The target was elongation factor Tu from Gammaproteobacteria.

Target sequence: MKRYDVLALIELSVEVPMPKVKGVVSGYSPHHKFHQVECLVSGVHTYPDDKVLYPGMTVMAKIKFASWEFFGSEIRIGDVFEVRELDRVVGKGVVKEIF

Starting minibinder sequence: SLLEELYRVLKEVVKEGDFDSFELERIFFQAMKELKDPEKRRVLSAAKYEVLGLKPSEDLLEKVKIDPESREEIERTAKRELEIFRKQ

A model of the two together, with the target as the first chain:
């Protein structure tokens, strides 16, 4: 079993209706919306060592998706996705590598 | 604990229904939308990750608070959505 599914550049957005106020650390477990995937998918982020991702910042994150085996074949390097907490858009990401 | 009992019950229902993880994503998302209380949604989210076999952050787990009435409502809501999906 792979430890991670993708490497993605993640940004917590400040230009959304309800931006996050606090930072997040490794273990952050939001939903992800890829336009070609019909539902939101759950995944867990791992950031470099003690890095905290604050609103407005970017980080290169390794992500493990709960249901990757069912949608991962649709995903390509360069794909953009939203980071959401349920329907609340809090950021975006770009797939950089697929493991 | 109340949370561990919730996990056990939901794991049993999920196993009986033979749901795949992608189906569970849809089901749990719908169940969380039907709960109005953010604290109850956090509890259900933790249960979702437990059922899916992912370990979320300690930060999420620290925010999870549950009492008997909330556990019953959360369990009932999740079971209802699982049953609705299974009949389709």
């Amino acid at each position: 079993m792979k430890r991670y599914d993708v490497l993605a550049l993640i940004e917590l957005s400040v230009e959304v209706p309800m931006p996050k106020v606090k930072g997040v650390v490794s273990g952050y477990s939001p939903h992800h919306k890829f336009h070609q995937v019909e539902c939101l998918v759950s995944g867990v982020h791992t950031y470099p060592d003690d890095k905290v991702l604050y609103p407005g910042m970017t980080v290169m994150a390794k992500i493990k998706f709960a249901s990757w085996e069912f949608f991962g074949s649709e995903i390509r390097i360069g794909d953009v996705f939203e980071v959401r907490e349920l329907d609340r858009v809090v950021g975006k990401g770009v797939v950089k590598e697929i493991f | 604990s109340l949370l561990e009992e919730l996990y056990r019950v939901l794991k049993e229902v999920v196993k009986e229904g033979d749901f795949d993880s992608f189906e569970l994503e849809r089901i749990f998302f719908q169940a969380m939308k039907e709960l109005k209380d953010p604290e109850k949604r956090r509890v259900l989210s933790a249960a979702k990750y437990e059922v899916l076999g992912l370990k979320p952050s300690e930060d999420l787990l620290e925010k999870v608070k549950i009492d008997p009435e909330s556990r019953e409502e959360i369990e009932r809501t999740a079971k209802r959505e699982l049953e609705i999906f299974r009949k389709q």

All structures and binding effects were computed rather than measured, and may be mistaken.

The first step made Met32Trp in the starting binder, the initial reference. Met32, on helix 2, rested against target Leu86. The predicted verdict was an equivalent binder, and the reference stayed. Tryptophan only grazed Leu86, so its extra bulk apparently went unused.

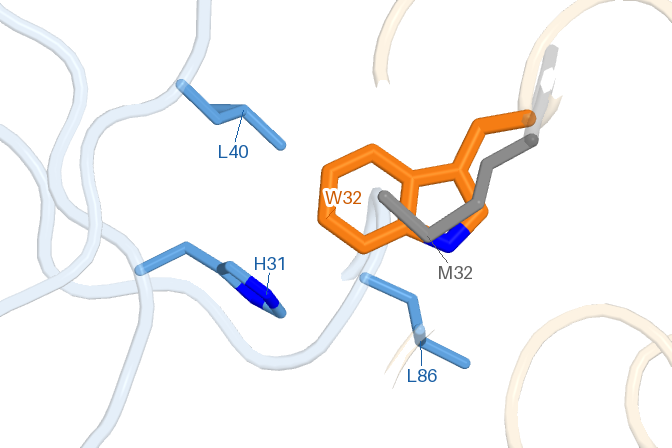
Met32Trp near target His31, Leu40 and Leu86, with the old binder overlaid on the new pose, the old side chain gray, the new one orange and target residues blue. In every panel, a dashed line is a polar contact in that particular model; the text follows the consensus of the predictions, so the two can differ.

Asp20Ile/Lys33Tyr changed a loop residue touching target Phe70 and a helix 2 residue brushing target Asp87. The modelled interaction lost strength against the reference. The variant could not be placed reliably, leaving the cause unresolved.

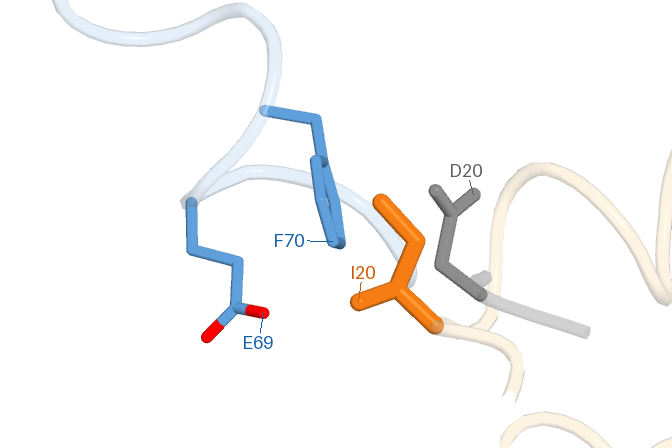
Asp20Ile, overlaid on the reference pose, near target Glu69 and Phe70.

Ser21Thr/Phe22Leu altered the start of helix 2, where Ser21 touched target Ser67 and Phe22 nestled among target Val37, Cys39, Val41, Ser67, Phe70 and Phe71. The variant was expected to bind about as tightly as the reference and was not kept. Leu22 reached only Ser67 and Phe70, but Thr21 hydrogen-bonded to the former and touched the latter. Together with a new salt bridge from binder Lys33 to target Asp87, this may have offset the lost packing.

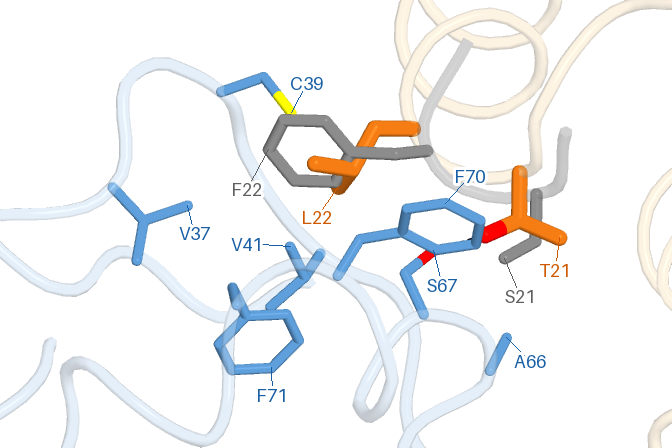
Ser21Thr/Phe22Leu among target Val37, Cys39, Val41, Ser67, Phe70 and Phe71.

Asp20Asn/Met32Leu replaced residues lying against target Phe70 and Leu86, respectively. The variant ranked far above the reference in predicted binding and replaced it. Both contacts persisted, while binder Ser21 and the Phe22 backbone gained hydrogen bonds to target Ser67. A neutral amide may have suited the aromatic ring, or leucine its hydrophobic partner, but neither substitution was tested alone.

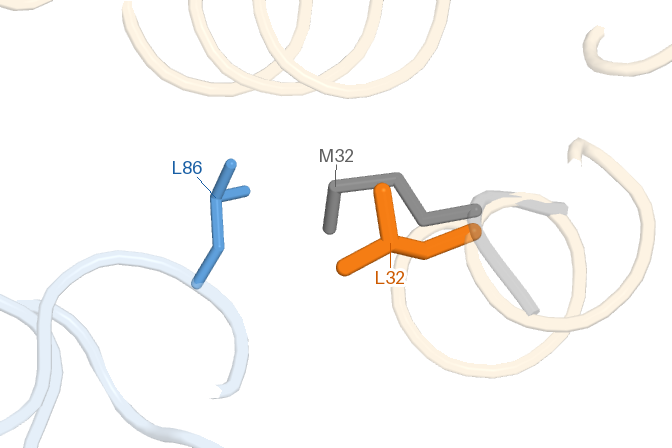
Met32Leu beside target Leu86, with the old binder overlaid on the new pose.

Next came Ser21Lys/Lys63Gly. Ser21 hydrogen-bonded to target Ser67 and the Ala66 backbone, whereas loop residue Lys63 had no stable contact. Predicted affinity increased, and this variant became the reference. Lys21 lay against Ala66 and Ser67 without those hydrogen bonds. Packing by its long side chain or loop freedom from glycine might have been responsible.

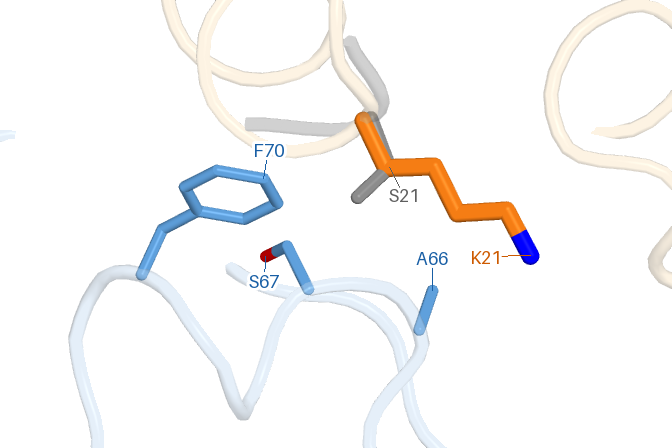
Ser21Lys beside target Ala66, Ser67 and Phe70.

Asn20Ser shortened the loop side chain touching target Phe70. The calculation indicated an impaired binder. Serine still met the ring, perhaps offering it less surface, and binder Leu54 lost contact with target Ser42.

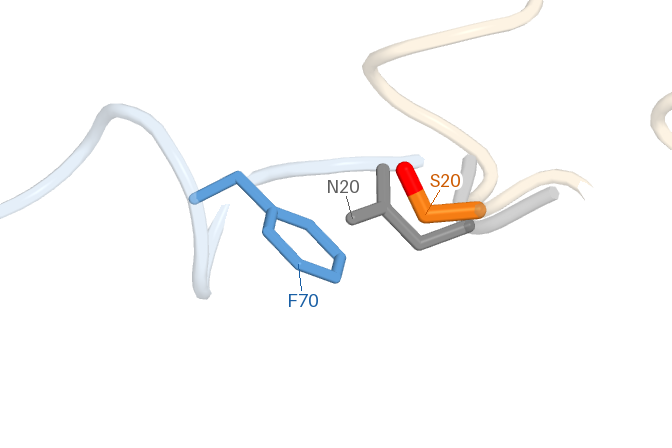
Asn20Ser beside target Phe70.

Asn20Leu made the same neighbor of target Phe70 hydrophobic. The predicted interaction was far weaker than that of the reference. Leucine also touched Phe70, so the contacts did not explain the loss. Asparagine can cap the start of a helix, as leucine cannot, and may have done so for helix 2.

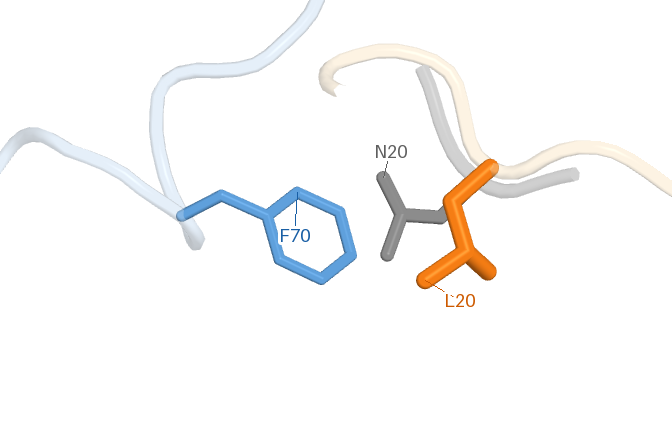
Asn20Leu beside target Phe70.

Arg42Glu/Leu54Phe changed a helix 3 residue grazing target Leu86 and a loop residue touching target Ser42. The variant was expected to bind far more weakly. Glu42 had no lasting contact, and Phe54 reached target Val44, Phe65 and Ala66, while binder Lys48 and Lys55 lost hydrogen bonds to target Leu40 and Ser29. Either the charge reversal or the larger ring could have shifted the interface.

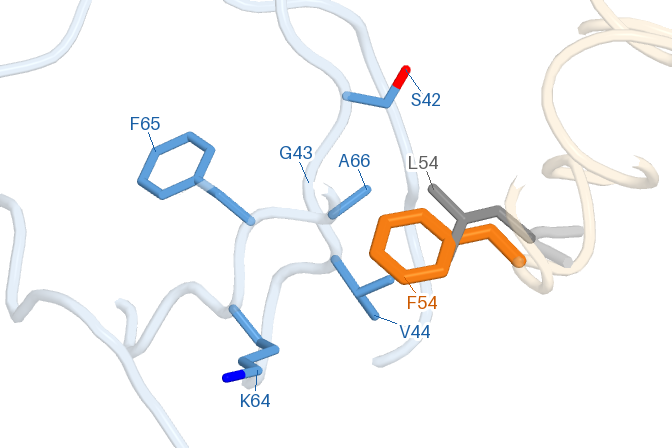
Leu54Phe near target Ser42, Val44, Phe65 and Ala66.

The next step was Glu25Lys/Leu52Tyr. Glu25, on helix 2, lay against target Val41 and hydrogen-bonded to target Ser67 and the Ser42 backbone; Leu52, on helix 3, skimmed target Ser42 and Ala66. Computed binding ranked far below the reference, and no reliable arrangement emerged. Lysine probably could not replace glutamate as a hydrogen-bond acceptor, although tyrosine may also have caused crowding.

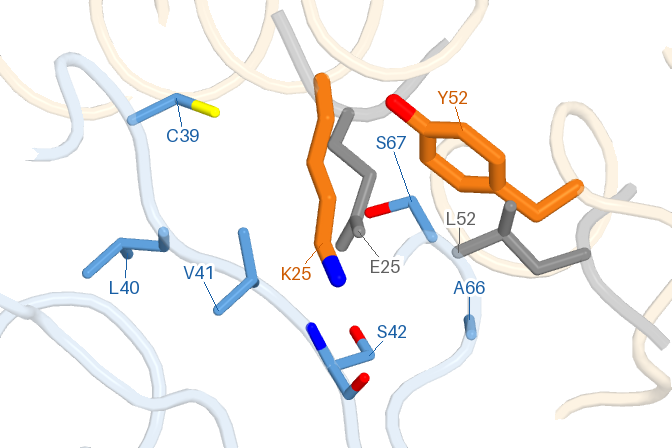
Glu25Lys/Leu52Tyr, overlaid on the reference pose, near target Val41, Ser42, Ala66 and Ser67.

Ser57Pro replaced a loop serine resting on target Tyr28. Predicted affinity rose, and the substitution was carried into the reference. Proline touched target Ser29 and Glu85 as well as Tyr28. Its ring plausibly added packing surface while stiffening the loop.

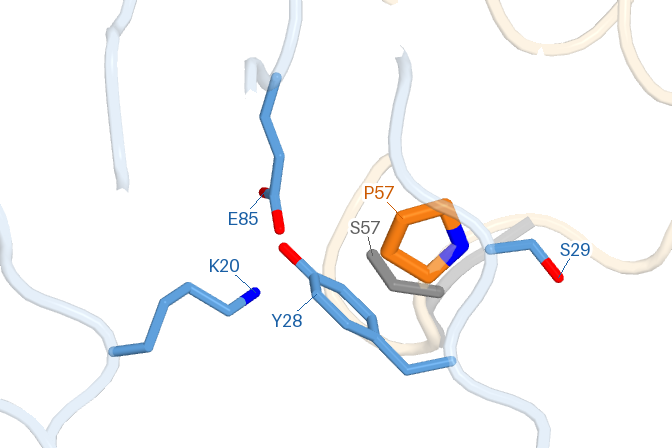
Ser57Pro beside target Tyr28, Ser29 and Glu85.

Lys21Pro/Lys48Tyr removed one lysine lying against target Ala66 and Ser67 and another, on helix 3, hydrogen-bonded to the target Leu40 backbone. The predicted verdict was a greatly impaired binder. Pro21 touched target Ser67 and Phe70, while Tyr48 met target His31 and hydrogen-bonded to target Ser42. Binder Glu25 lost a hydrogen bond to that serine, suggesting that one or both substitutions had disturbed its polar network.

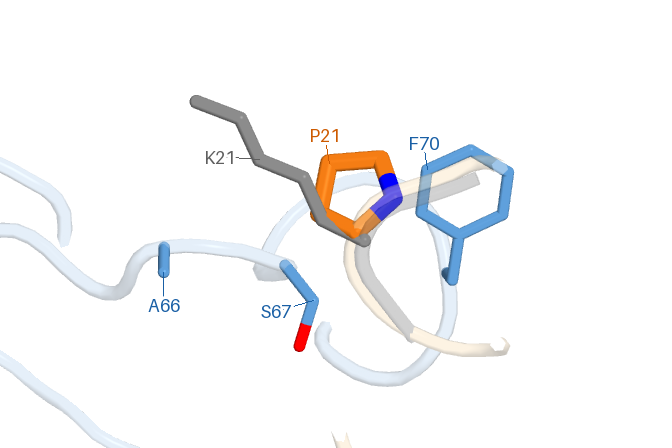
Lys21Pro beside target Ala66, Ser67 and Phe70.

Phe29Leu removed a helix 2 ring that covered target Cys39 and Leu40. The variant fell far below the reference in predicted binding. Leucine retained only Cys39, probably because it was too small to span both residues.

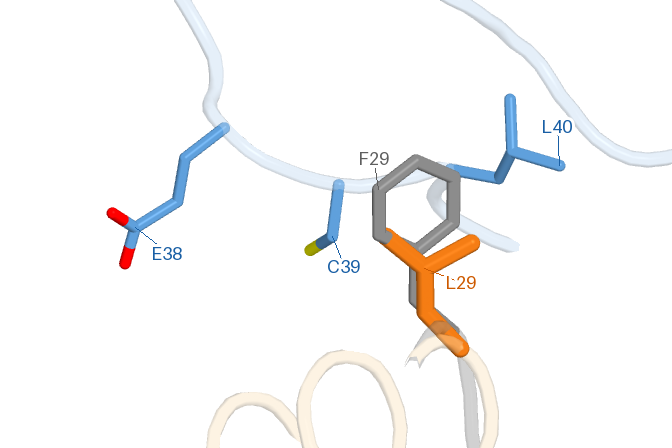
Phe29Leu near target Glu38, Cys39 and Leu40.

Phe22Pro/Phe29Leu removed that ring along with the one seated among target Val37, Val41, Phe70 and Phe71. Computed affinity dropped sharply, and the binder had no dependable placement. Phe29Leu had been costly alone, and proline probably sacrificed further hydrophobic packing.

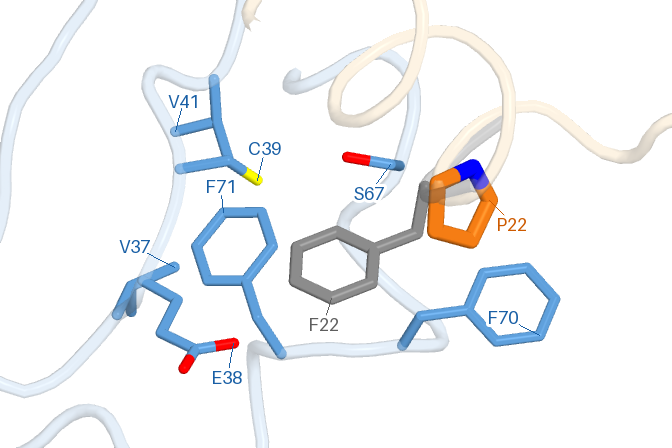
Phe22Pro among target Val37, Cys39, Val41, Phe70 and Phe71.

Glu25Asp/Glu62Asp shortened the glutamate hydrogen-bonded to target Ser42 and Ser67, and a loop glutamate with no stable partner. The prediction was an impaired binder. Asp25 kept target Val41 and Ser67 but lost Ser42, and binder Arg26 lost its salt bridge to target Glu38. Insufficient reach at position 25 was a likely cause, though it was not isolated.

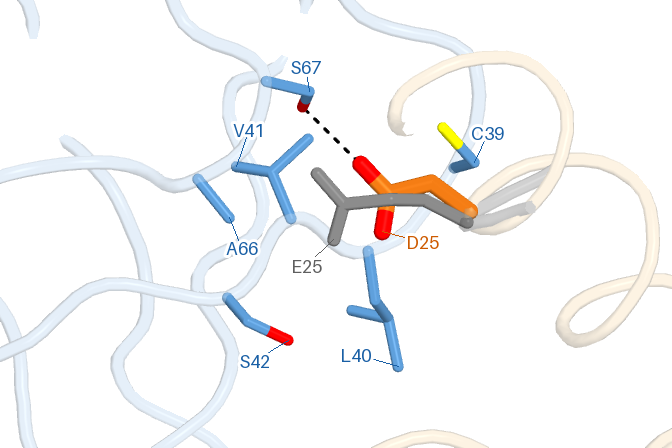
Glu25Asp near target Val41, Ser42 and Ser67.

In Leu52Ala/Asp59Glu, the original leucine grazed target Ser42, and the loop aspartate formed a salt bridge with target Lys20 near the like-charged target Glu85. The modelled interaction lost much of its strength. Ala52 made no lasting contact, while Glu59 kept the bridge and avoided Glu85. These contacts did not explain so large a loss.

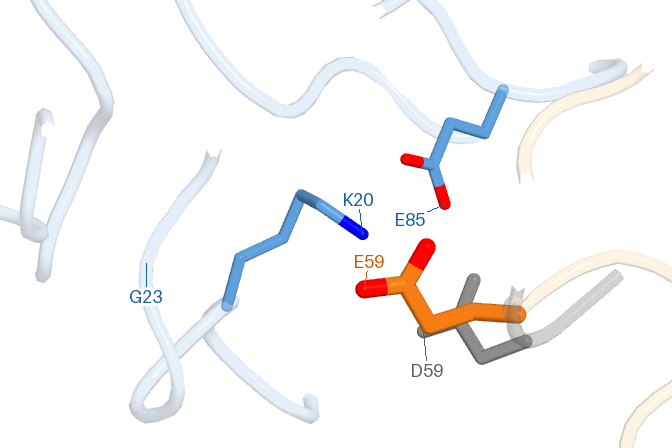
Asp59Glu near target Lys20, Gly23 and Glu85.

Glu25Trp/Arg42Ser replaced the glutamate linking target Ser42 and Ser67 and the arginine now resting on target Leu86. Much weaker binding was expected, and the modelled placement was uncertain. A bulky indole probably fitted poorly between the serines, though losing the arginine may have contributed.

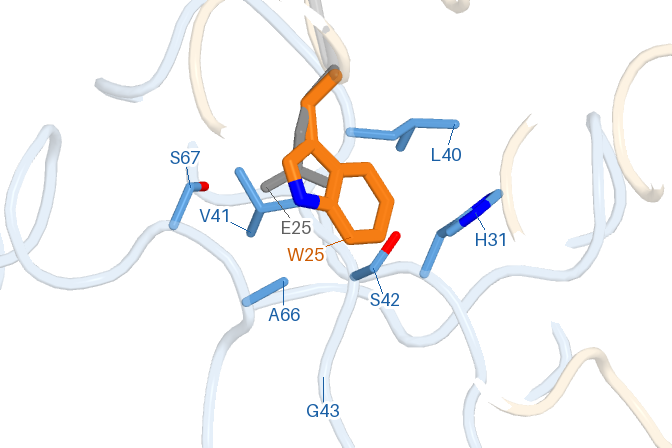
Glu25Trp, overlaid on the reference pose, near target Val41, Ser42 and Ser67.

Arg26Lys/Phe29Ile changed the helix 2 arginine paired with target Glu38 and the ring covering target Cys39 and Leu40. Predicted binding ranked far below the reference. Lys26 preserved the salt bridge, but Ile29 reached only Leu40. As with leucine, incomplete coverage seemed the likely cause, although a cost from lysine could not be excluded.

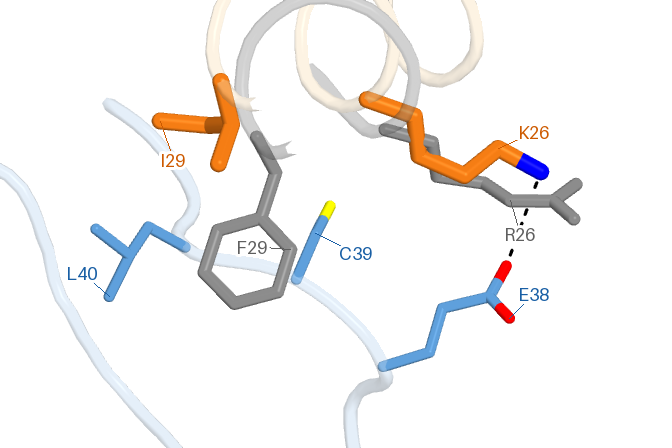
Arg26Lys/Phe29Ile beside target Glu38, Cys39 and Leu40.

The best design overall carried Asp20Asn/Ser21Lys/Met32Leu/Ser57Pro/Lys63Gly. It had a confidently modelled interface and was predicted to bind far better than the start.

Final sequence: SLLEELYRVLKEVVKEGDFNKFELERIFFQALKELKDPEKRRVLSAAKYEVLGLKPPEDLLEGVKIDPESREEIERTAKRELEIFRKQ

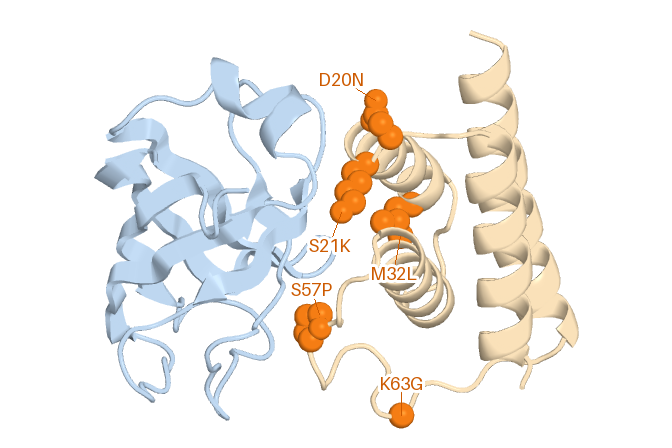
The whole final complex, with the target pale blue, the binder pale orange and side chains differing from the start as orange spheres.

The predictions favored a binder whose helix 2 presented two aromatic rings around a glutamate. Phe29 spanned target Cys39 and Leu40, Glu25 reached target Ser42 and Ser67, and Phe22 filled the hydrophobic patch by target Phe70 and Phe71, although Leu22 was tolerated alongside Thr21. Binder Arg26 supplied a positive charge opposite target Glu38. In the binder's loops, single substitutions supported asparagine at 20 against target Phe70 and proline at 57 against target Tyr28, whereas Lys21, Leu32 and Gly63 were favored only within pairs of substitutions.

The predictions argued against smaller aliphatic residues at binder position 29 and against serine or, especially, leucine at 20. On the less certain evidence of paired substitutions, they also disfavored a shorter, positive or bulky side chain at 25, proline at 21 or 22, and the replacements tried for Arg42, Lys48, Leu52 and Leu54.